Q: Which residue stands out at this site?

A: A leucine on one of the target's helices, where several side chains of the starting binder converge. The target is a ribonuclease P protein component from Adlercreutzia, and the binder is a nanobody.

Q: These are the sequences, each numbered sequentially rather than by an antibody scheme.

Target: METIKSNAEISKIFKEGKKSSNKYITVIIFPKNLEELSLNADFEHGLNGRVAFIAGRKNGNACWRNRAKRRLRELTKQFNGPWSGYDVLLVAKHSLTEANYSKVSSTIKNTLQELGLVEPGAE

Starting nanobody: QVQLQESGGGLVQAGGSLRLSCAASGSYGETRKNTWYRQAPGKQREWVATMPMPTMVQYASSVEGRFTLSRDNAKNTVYLQMNSLKPEDTAVYYCNLYGVNIQYWGQGTQVTVSS

Predicted structure:
């Protein structure tokens, strides 16, 4: 799973990305510049999406943060992330680890659909 | 394996419209990323548009506002609607599908825009 590596890139996405939230997470998407990528030799690889999992210290201790990131990773896999053409931040709220996975998953699906990352009516 | 069939090319006067189709058949991975390229005689192949997600598209600056890429999931077909065509749009247009660790190409369809 390819990840966003630089704090500068993450800060830009926080500032400029399109956001959607629910009680479990905030999702922030930022489109890759595909025209610039098309000028590079490795467009096919560059088209791949990237993710960052964010679990802030204000929401829990190190144990909670590790559980939150693990759950974000599993949700990303379930919904076929990383999402081609996009950099995506998944920002955990405290409740992410406290609720039933099935309920979290269905709520997050709706948030991903609002952002265009999941097709309407997809399972 | 996936096979791609392009259609809809032809001769059109400047200012006219054409709709290209790219139909996919066969089996492939779960995610499809549809891209169009074009190549004019004596020039390098040029990126035109990509649909990395079914609901989101990016276009080359030279065609943005004039071309629209869309998808019919029931027919496994992607359409490139080309409006306000210019002689500089004359090229062979290629449909491409990126899957997991693999890509597929169509044979190409000729678009000729006369002045």
């Amino acid at each position: 799973m390819e990840t966003i590596k630089s704090n500068a890139e993450i800060s830009k996405i926080f500032k400029e990305g399109k956001k959607s939230s629910n009680k479990y997470i905030t999702v922030i998407i930022f489109p890759k510049n595909l025209e610039e990528l098309s000028l590079n030799a490795d467009f096919e690889h560059g088209l791949n999406g990237r993710v960052a999992f964010i679990a802030g210290r204000k929401n829990g201790n190190a144990c909670w943060r590790n559980r939150a990131k693990r759950r974000l990773r599993e949700l990303t896999k379930q919904f076929n992330g990383p999402w081609s053409g996009y950099d995506v931040l998944l920002v955990a709220k405290h409740s992410l680890t406290e609720a039933n996975y099935s309920k979290v998953s269905s709520t997050i699906k709706n948030t991903l659909q609002e952002l265009g990352l999941v097709e309407p009516g997809a399972e | 394996q996936v096979q791609l069939q392009e259609s809809g090319g032809g001769l059109v006067q400047a200012g006219g419209s054409l709709r290209l189709s790219c139909a996919a058949s066969g089996s492939y991975g779960e995610t499809r990323k549809n891209t169009w390229y074009r190549q004019a005689p004596g020039k390098q192949r040029e990126w035109v548009a990509t649909m990395p997600m079914p609901t989101m598209v990016q276009y080359a600056s030279s065609v943005e506002g004039r071309f629209t890429l869309s998808r019919d999931n029931a027919k496994n077909t992607v359409y490139l609607q080309m409006n306000s065509l210019k002689p500089e749009d004359t090229a062979v247009y290629y449909c491409n599908l990126y899957g997991v660790n693999i890509q597929y190409w169509g044979q190409g369809t000729q678009v000729t825009v006369s002045s």

How do they fit together?

A: Every structure here is computed, and every effect comes from comparing how predicted interfaces score, not from measurement. The leucine is target Leu34, surrounded by the nanobody's Trp47, Thr50, Pro52 and Gln58. CDR2 extends across the target's Ser84 to Tyr86 and Gly116 to Glu119, CDR3 meets Phe43, Glu44 and Leu47, and framework Ser61 hydrogen-bonds to target Glu35. Each design is compared with the reference, the best one so far, which is initially this nanobody.

Q: What does T55D in CDR2 do?

A: It scores far below the reference. The nanobody's Thr55 hydrogen-bonds to the backbone of target Gly116, and with aspartate there is no reliable predicted complex. Threonine's hydroxyl can donate a hydrogen bond, whereas a carboxylate only accepts. That, or repulsion from nearby target Glu119, may be the trouble.

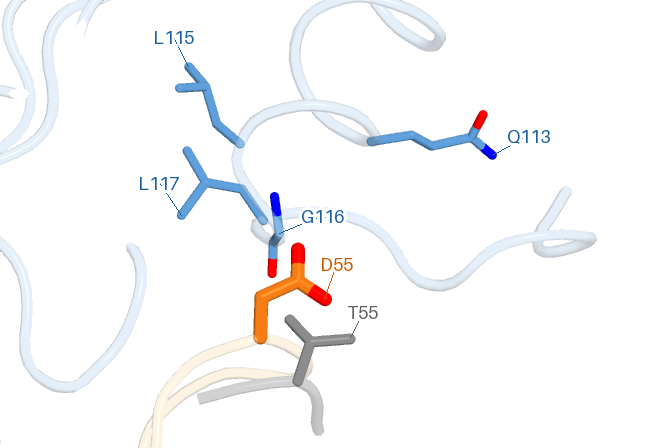
T55D beside target Gly116 and Leu117, with the old side chain gray, the new one orange and target residues blue. These views use one predicted model apiece and draw its polar contacts as dashes; the text follows the consensus of the predictions, so the two can differ.

Q: And Y98R, in CDR3?

A: The predicted effect is strongly negative. The nanobody's Tyr98 lies against target Phe43, Glu44 and Leu47, while the arginine version finds no dependable placement. Arginine could in principle pair with the glutamate, but the two greasy neighbours probably make a poor home for its charge.

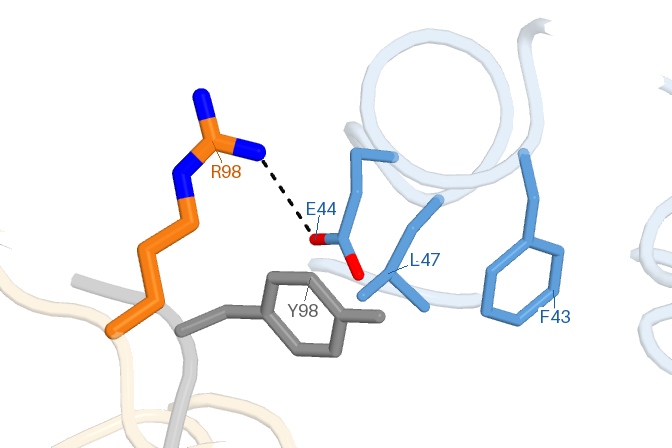
Y98R with target Phe43, Glu44 and Leu47.

Q: How does T31F in CDR1 compare?

A: It ranks about level, so the reference stays. Neither threonine nor phenylalanine makes lasting contact with the target from here, which presumably leaves the added ring with nothing to bury. Elsewhere, the nanobody's Tyr98 loses touch with target Phe43 at no evident cost.

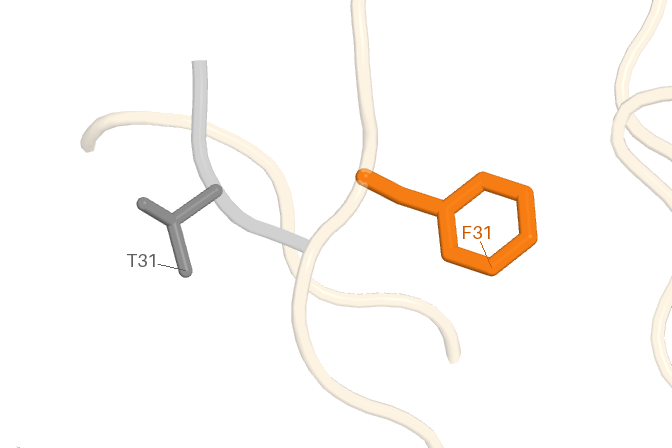
T31F, with no target residue near enough to draw.

Q: What about P54R in CDR2 together with Q103H in CDR3?

A: The pair comes out far behind in the prediction. In the reference, the nanobody's Pro54 rests on target Glu119 and its Gln103 only grazes Glu44. The new design cannot be placed with confidence. Losing proline's rigidity might outweigh any attraction between arginine and glutamate, but the two substitutions cannot be judged separately.

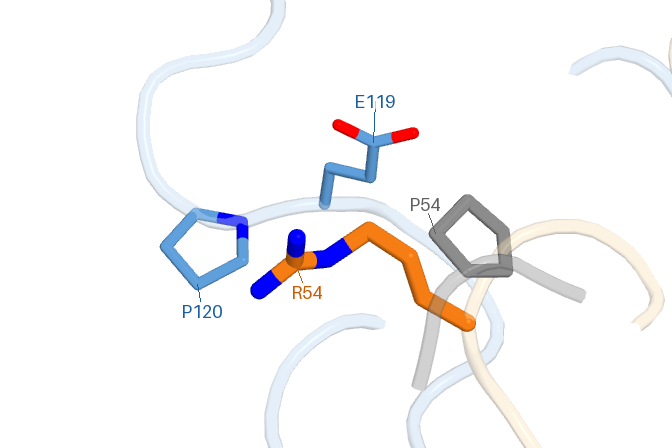
P54R near target Glu119 and Pro120.

Q: What happens with Q58E in CDR2?

A: This is expected to hurt badly. The nanobody's Gln58 hydrogen-bonds to the backbone of target Lys32 and Leu34 and also leans on that leucine. With glutamate, the binding position becomes uncertain. The two side chains are almost the same shape, so the likely cause is trading an amide, which both donates and accepts hydrogen bonds, for a charged acceptor.

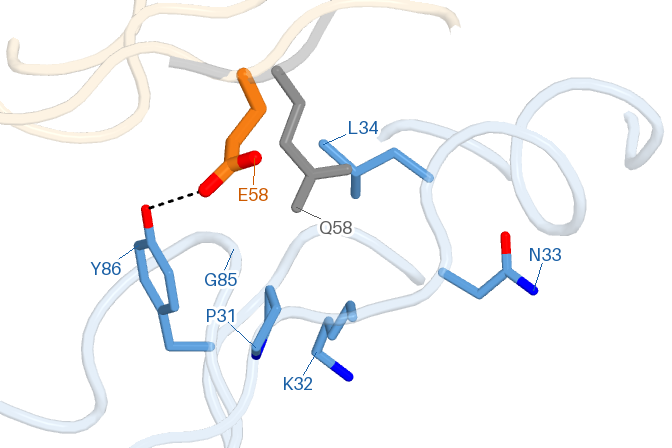
Q58E with target Lys32, Asn33 and Leu34.

Q: Suppose T35E in CDR1 is combined with Y98F?

A: That design ranks much lower and has no trustworthy arrangement on the target. The nanobody's Thr35 only brushes target Phe43, while Tyr98 covers Phe43, Glu44 and Leu47. Phenylalanine keeps the ring and drops the hydroxyl, whereas glutamate brings negative charge toward target Glu44. The charge is a plausible culprit, though neither substitution is isolated.

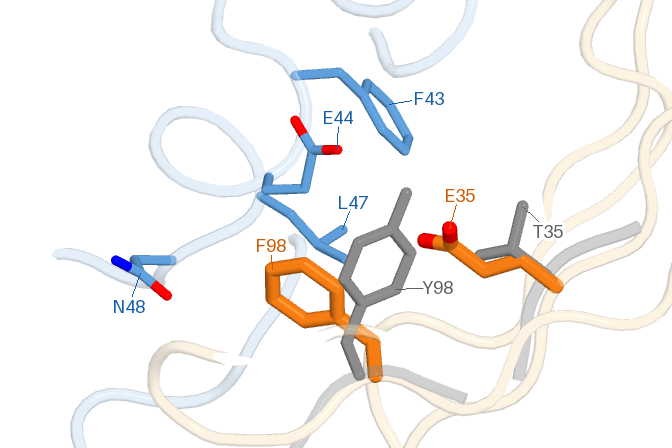
T35E and Y98F with target Phe43, Glu44 and Leu47.

Q: How does P52E in CDR2 fare?

A: It scores well below the reference. The nanobody's Pro52 nestles against target Leu34, Ser84 and Gly85, and the glutamate version yields no convincing complex. None of those residues offers a positive charge, so a carboxylate would probably give up water with little in return.

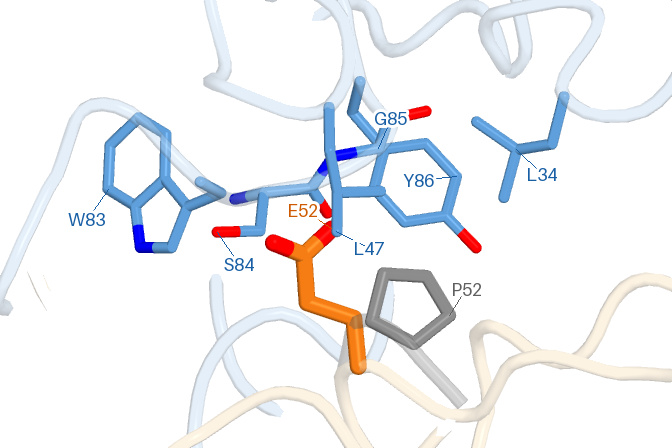
P52E among target Leu34, Ser84 and Gly85.

Q: And T35Y with T50V, the latter in CDR2?

A: The predicted effect is negative. The nanobody's Tyr35 reaches much further than threonine, touching target Leu39, Phe43 and Glu44 and hydrogen-bonding to Glu44. Val50 keeps threonine's contacts with target Leu34 and Leu47. However, nanobody Lys33 leaves target Leu47, Tyr98 leaves Phe43, and Gln58 loses its bond to the Leu34 backbone. The local gain may come at the expense of the wider fit.

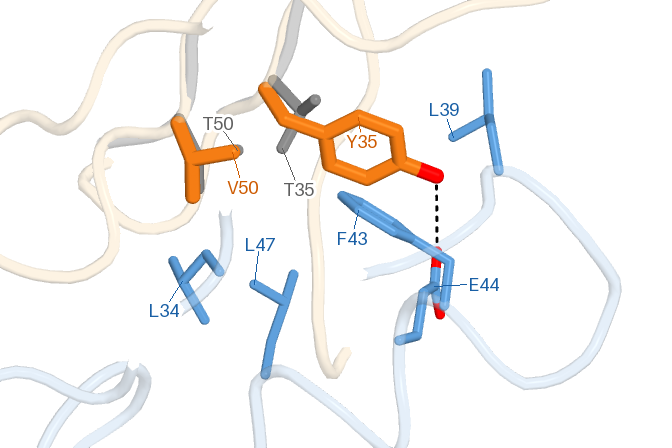
T35Y and T50V with target Leu34, Leu39, Phe43, Glu44 and Leu47.

Q: What does P52R do?

A: It comes out a long way behind in the prediction. As with glutamate, no reliable complex replaces the one in which the nanobody's proline meets target Leu34, Ser84 and Gly85. Both charges fare poorly, suggesting that this spot suits something compact and nonpolar.

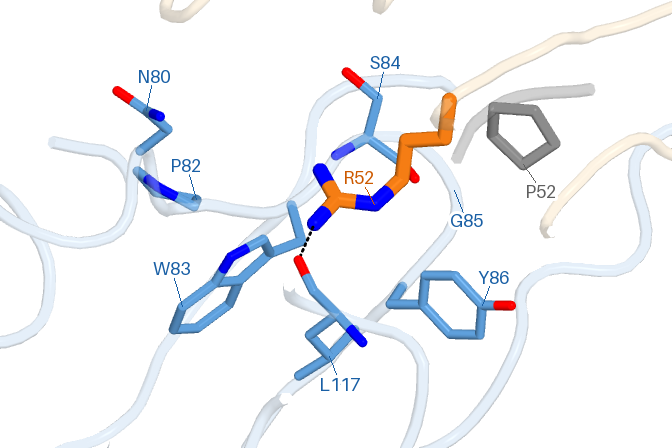
P52R near target Trp83, Ser84, Gly85 and Tyr86.

Q: What about Y98L?

A: It scores above the reference and takes its place. The nanobody's Leu98 touches only target Glu44, giving up tyrosine's contacts with Phe43 and Leu47, while over in CDR2, Met56 gains target Gly85. A smaller, uncharged side chain may let the whole nanobody settle more comfortably, although the contacts alone do not establish why.

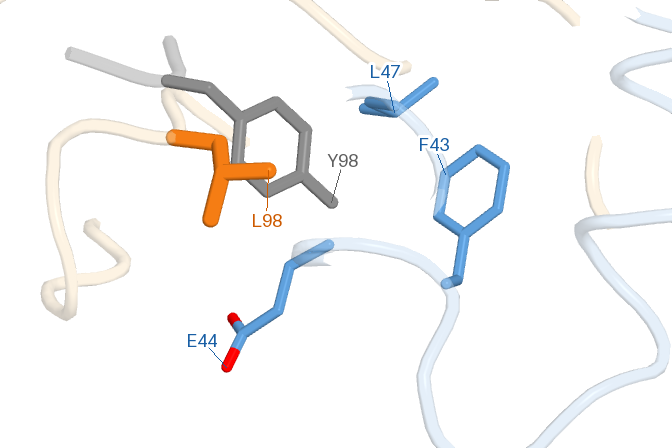
Y98L with target Phe43, Glu44 and Leu47.

Q: With Leu98 carried forward, how do T50W and Q103R do together?

A: They rank far lower. In this reference, the nanobody's Thr50 sits against target Leu34, Phe43 and Leu47, and Gln103 hydrogen-bonds to Glu44. The new design docks differently: Trp50 meets target Pro31, Leu34, Gly85 and Tyr86, while Arg103 merely skims Glu44, Leu47 and Ser84. Tryptophan may be too large for threonine's space, but arginine could share the blame.

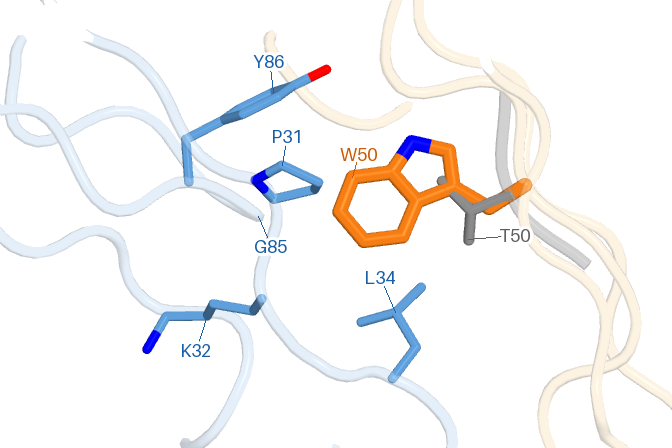
T50W with target Pro31, Leu34, Gly85 and Tyr86.

Q: What is the effect of V100Y in CDR3?

A: It is expected to hurt considerably. Neither valine nor tyrosine holds a stable contact with the target. The nanobody's Lys33 gains a hydrogen bond to target Ser84, and Met56 loses target Pro31. These small changes do not explain so large a drop.

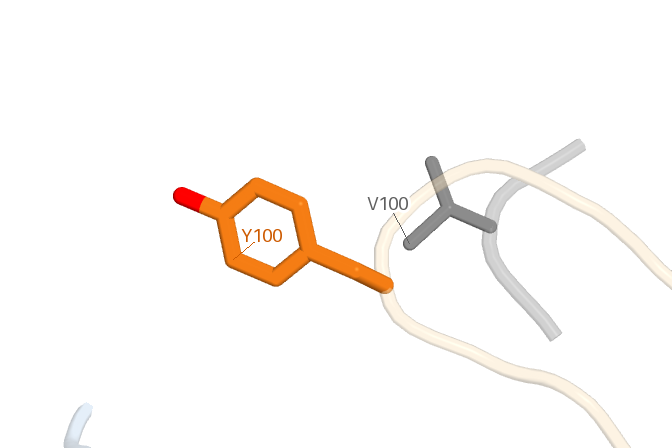
V100Y, with no target residue within drawing range.

Q: And P52F with P54F?

A: Together they score far below the reference. Each ring keeps its proline's partners: target Leu34, Ser84 and Gly85 for position 52, and Glu119 for position 54. The nanobody's Tyr37 gains target Phe43, but Met53, between the substitutions, loses target Tyr86 and Leu117, and Thr50 loses Leu47. Exchanging two rigid prolines for bulky rings may distort CDR2.

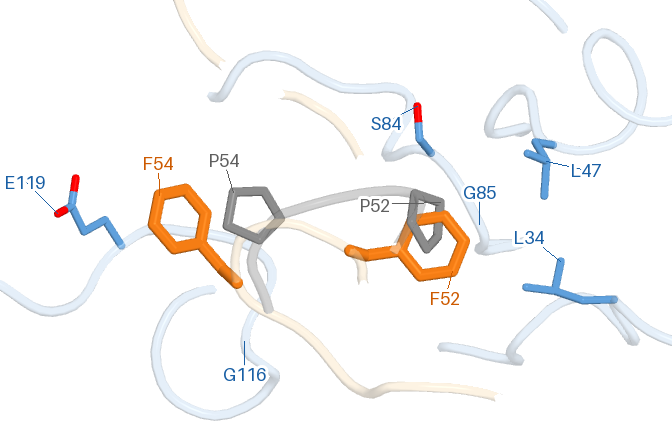
P52F and P54F with target Leu34, Ser84, Gly85 and Glu119.

Q: What about P52I combined with V100Y?

A: This pair comes out ahead in the prediction and becomes the reference. The nanobody's Ile52 retains only target Ser84 of proline's partners, and Tyr100 still has no lasting contact. Nanobody Pro54 gains target Leu117, while Lys33 and Thr50 lose Leu47 and Met53 loses Trp83.

Since V100Y alone ranks far lower, isoleucine makes the difference in this background, though it is never seen without the tyrosine. A moderately sized nonpolar residue may let CDR2 reseat toward target Leu117.

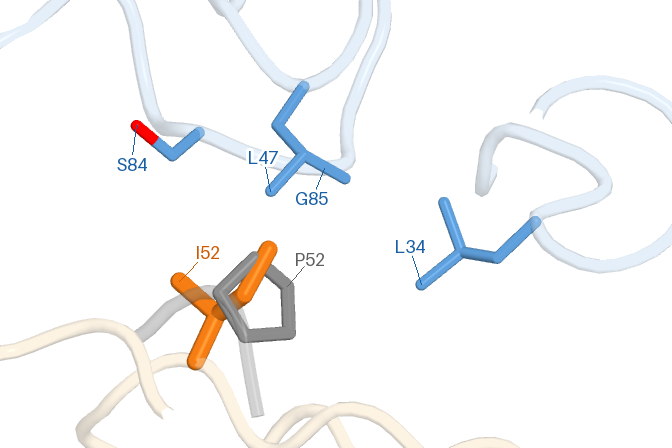
P52I with target Leu34, Leu47, Ser84 and Gly85.

Q: On top of Ile52, Leu98 and Tyr100, what does P54H do?

A: It ranks lower. The nanobody's Pro54 touches both target Leu117 and Glu119, whereas histidine keeps only Glu119. Neighbouring Thr55 trades its bond to the target's Gly116 backbone for one between its own backbone and target Tyr86. Proline probably both supplies a nonpolar surface and holds the threonine in position.

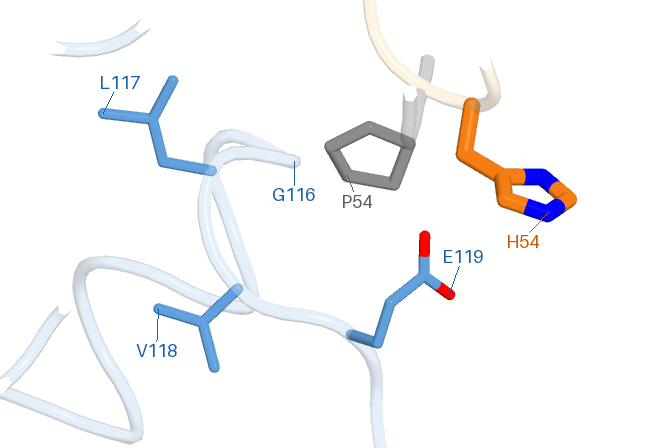
P54H beside target Gly116, Leu117 and Glu119.

Q: How about M56W in CDR2 with I102R in CDR3?

A: The predicted effect is heavily negative, and no dependable complex emerges. In the reference, the nanobody's Met56 fits against target Pro31, Gly85 and Tyr86, while Ile102 has no consistent partner. That puts suspicion on the tryptophan, but this pair alone cannot settle it.

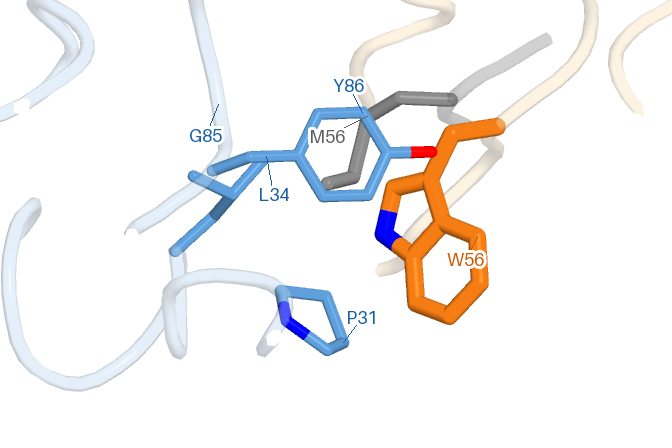
M56W with target Pro31, Leu34, Gly85 and Tyr86.

Q: And M56W by itself?

A: It also scores far below the reference, so the arginine is not needed for a large loss. Trp56 keeps target Pro31 and Tyr86 but loses Gly85, and the nanobody shifts. Its Tyr37 gains target Phe43, while Ile52 leaves Ser84 and Pro54 leaves Leu117 and Glu119. Flexible methionine seems to follow a surface that the broad, rigid indole cannot.

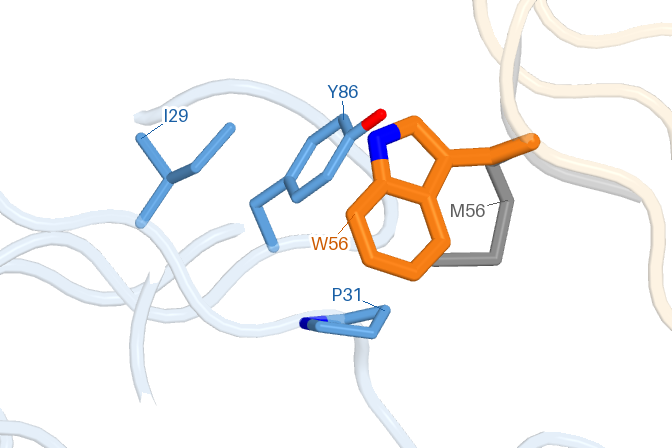
M56W with target Ile29, Pro31 and Tyr86.

Q: What if I52F accompanies M56W?

A: That combination ranks much lower. The nanobody shifts, and Phe52 trades target Ser84 for Pro31, Leu34, Gly85 and Tyr86, largely methionine's former place. Trp56 moves out to target Gly17, Lys18 and Ile29 through Pro31. Nanobody Arg32 picks up target Trp83 and Tyr86, including a hydrogen bond from its backbone to Tyr86, but Pro54 and Thr55 lose their hold on target Gly116, Leu117 and Glu119. The new contacts apparently do not compensate.

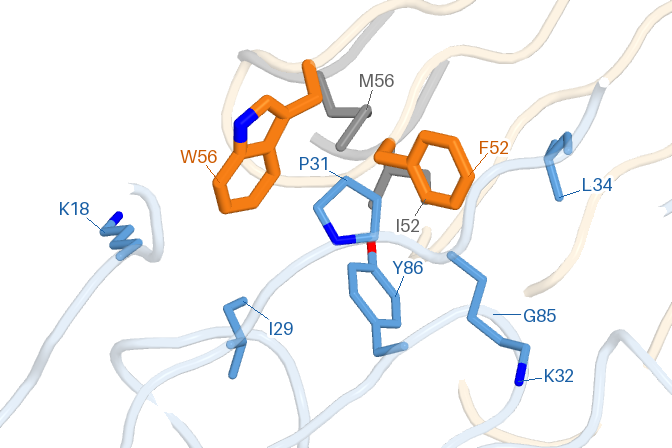
I52F and M56W with target Lys18, Ile29, Pro31, Leu34 and Tyr86.

Q: And P54H with M56W?

A: They come out far behind in the prediction, with no confident placement. The design replaces both the proline against target Leu117 and Glu119 and the methionine against Pro31, Gly85 and Tyr86. Each substitution is unfavorable alone, and there is no sign that either offsets the other.

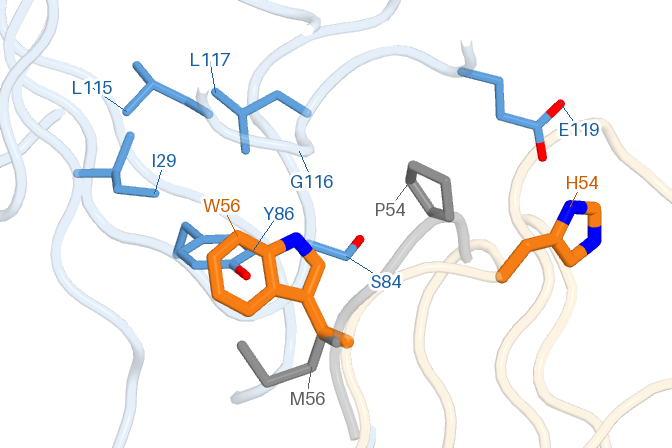
P54H and M56W with target Ile29, Tyr86, Leu117 and Glu119.

Q: Which design ranks highest overall?

A: The one carrying P52I, Y98L and V100Y. It scores far above the starting nanobody, though its predicted interface is only moderately confident and real binding is unknown.

Its sequence: QVQLQESGGGLVQAGGSLRLSCAASGSYGETRKNTWYRQAPGKQREWVATMIMPTMVQYASSVEGRFTLSRDNAKNTVYLQMNSLKPEDTAVYYCNLLGYNIQYWGQGTQVTVSS

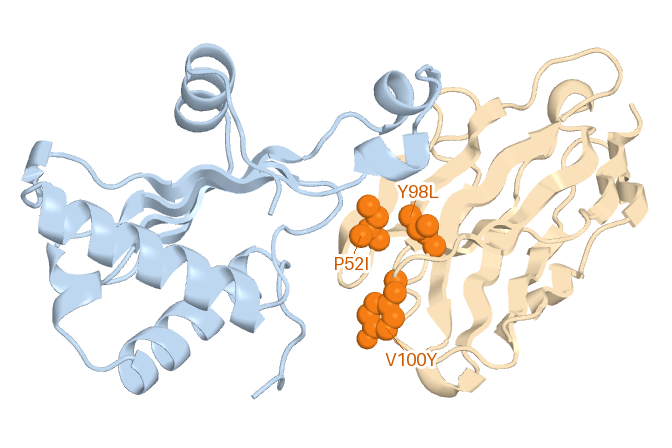
The final complex, with the target pale blue, the nanobody pale orange and the side chains that differ from the start as orange spheres.

Q: What does this target want from a binder?

A: The predictions favor a closely fitted CDR2. That means a neutral amide at nanobody position 58 for the target's Lys32 and Leu34 backbone, a hydroxyl at 55 for the Gly116 backbone, proline at 54 against Leu117 and Glu119, and flexible methionine at 56 across Pro31, Gly85 and Tyr86. Medium-sized aliphatic residues are favored at 52, beside target Ser84, and at 98, beside Glu44. Tyr100 is carried along with no demonstrated benefit.

Around these, nanobody Trp47 and Thr50 cover target Leu34, and hydrogen bonds join Ser61 to target Glu35, Lys33 to Ser84 and Tyr37 to Glu44. Of these supporting residues only Thr50 is varied, and never alone.

The predictions disfavor acids at nanobody positions 55 and 58, either charge at 52, arginine at 98, histidine at 54 and tryptophan at 56. Large rings at 50, 52 and 54 also fare badly, though only in combinations. Overall, they favor keeping CDR2 seated over adding bulk to reach more of the target.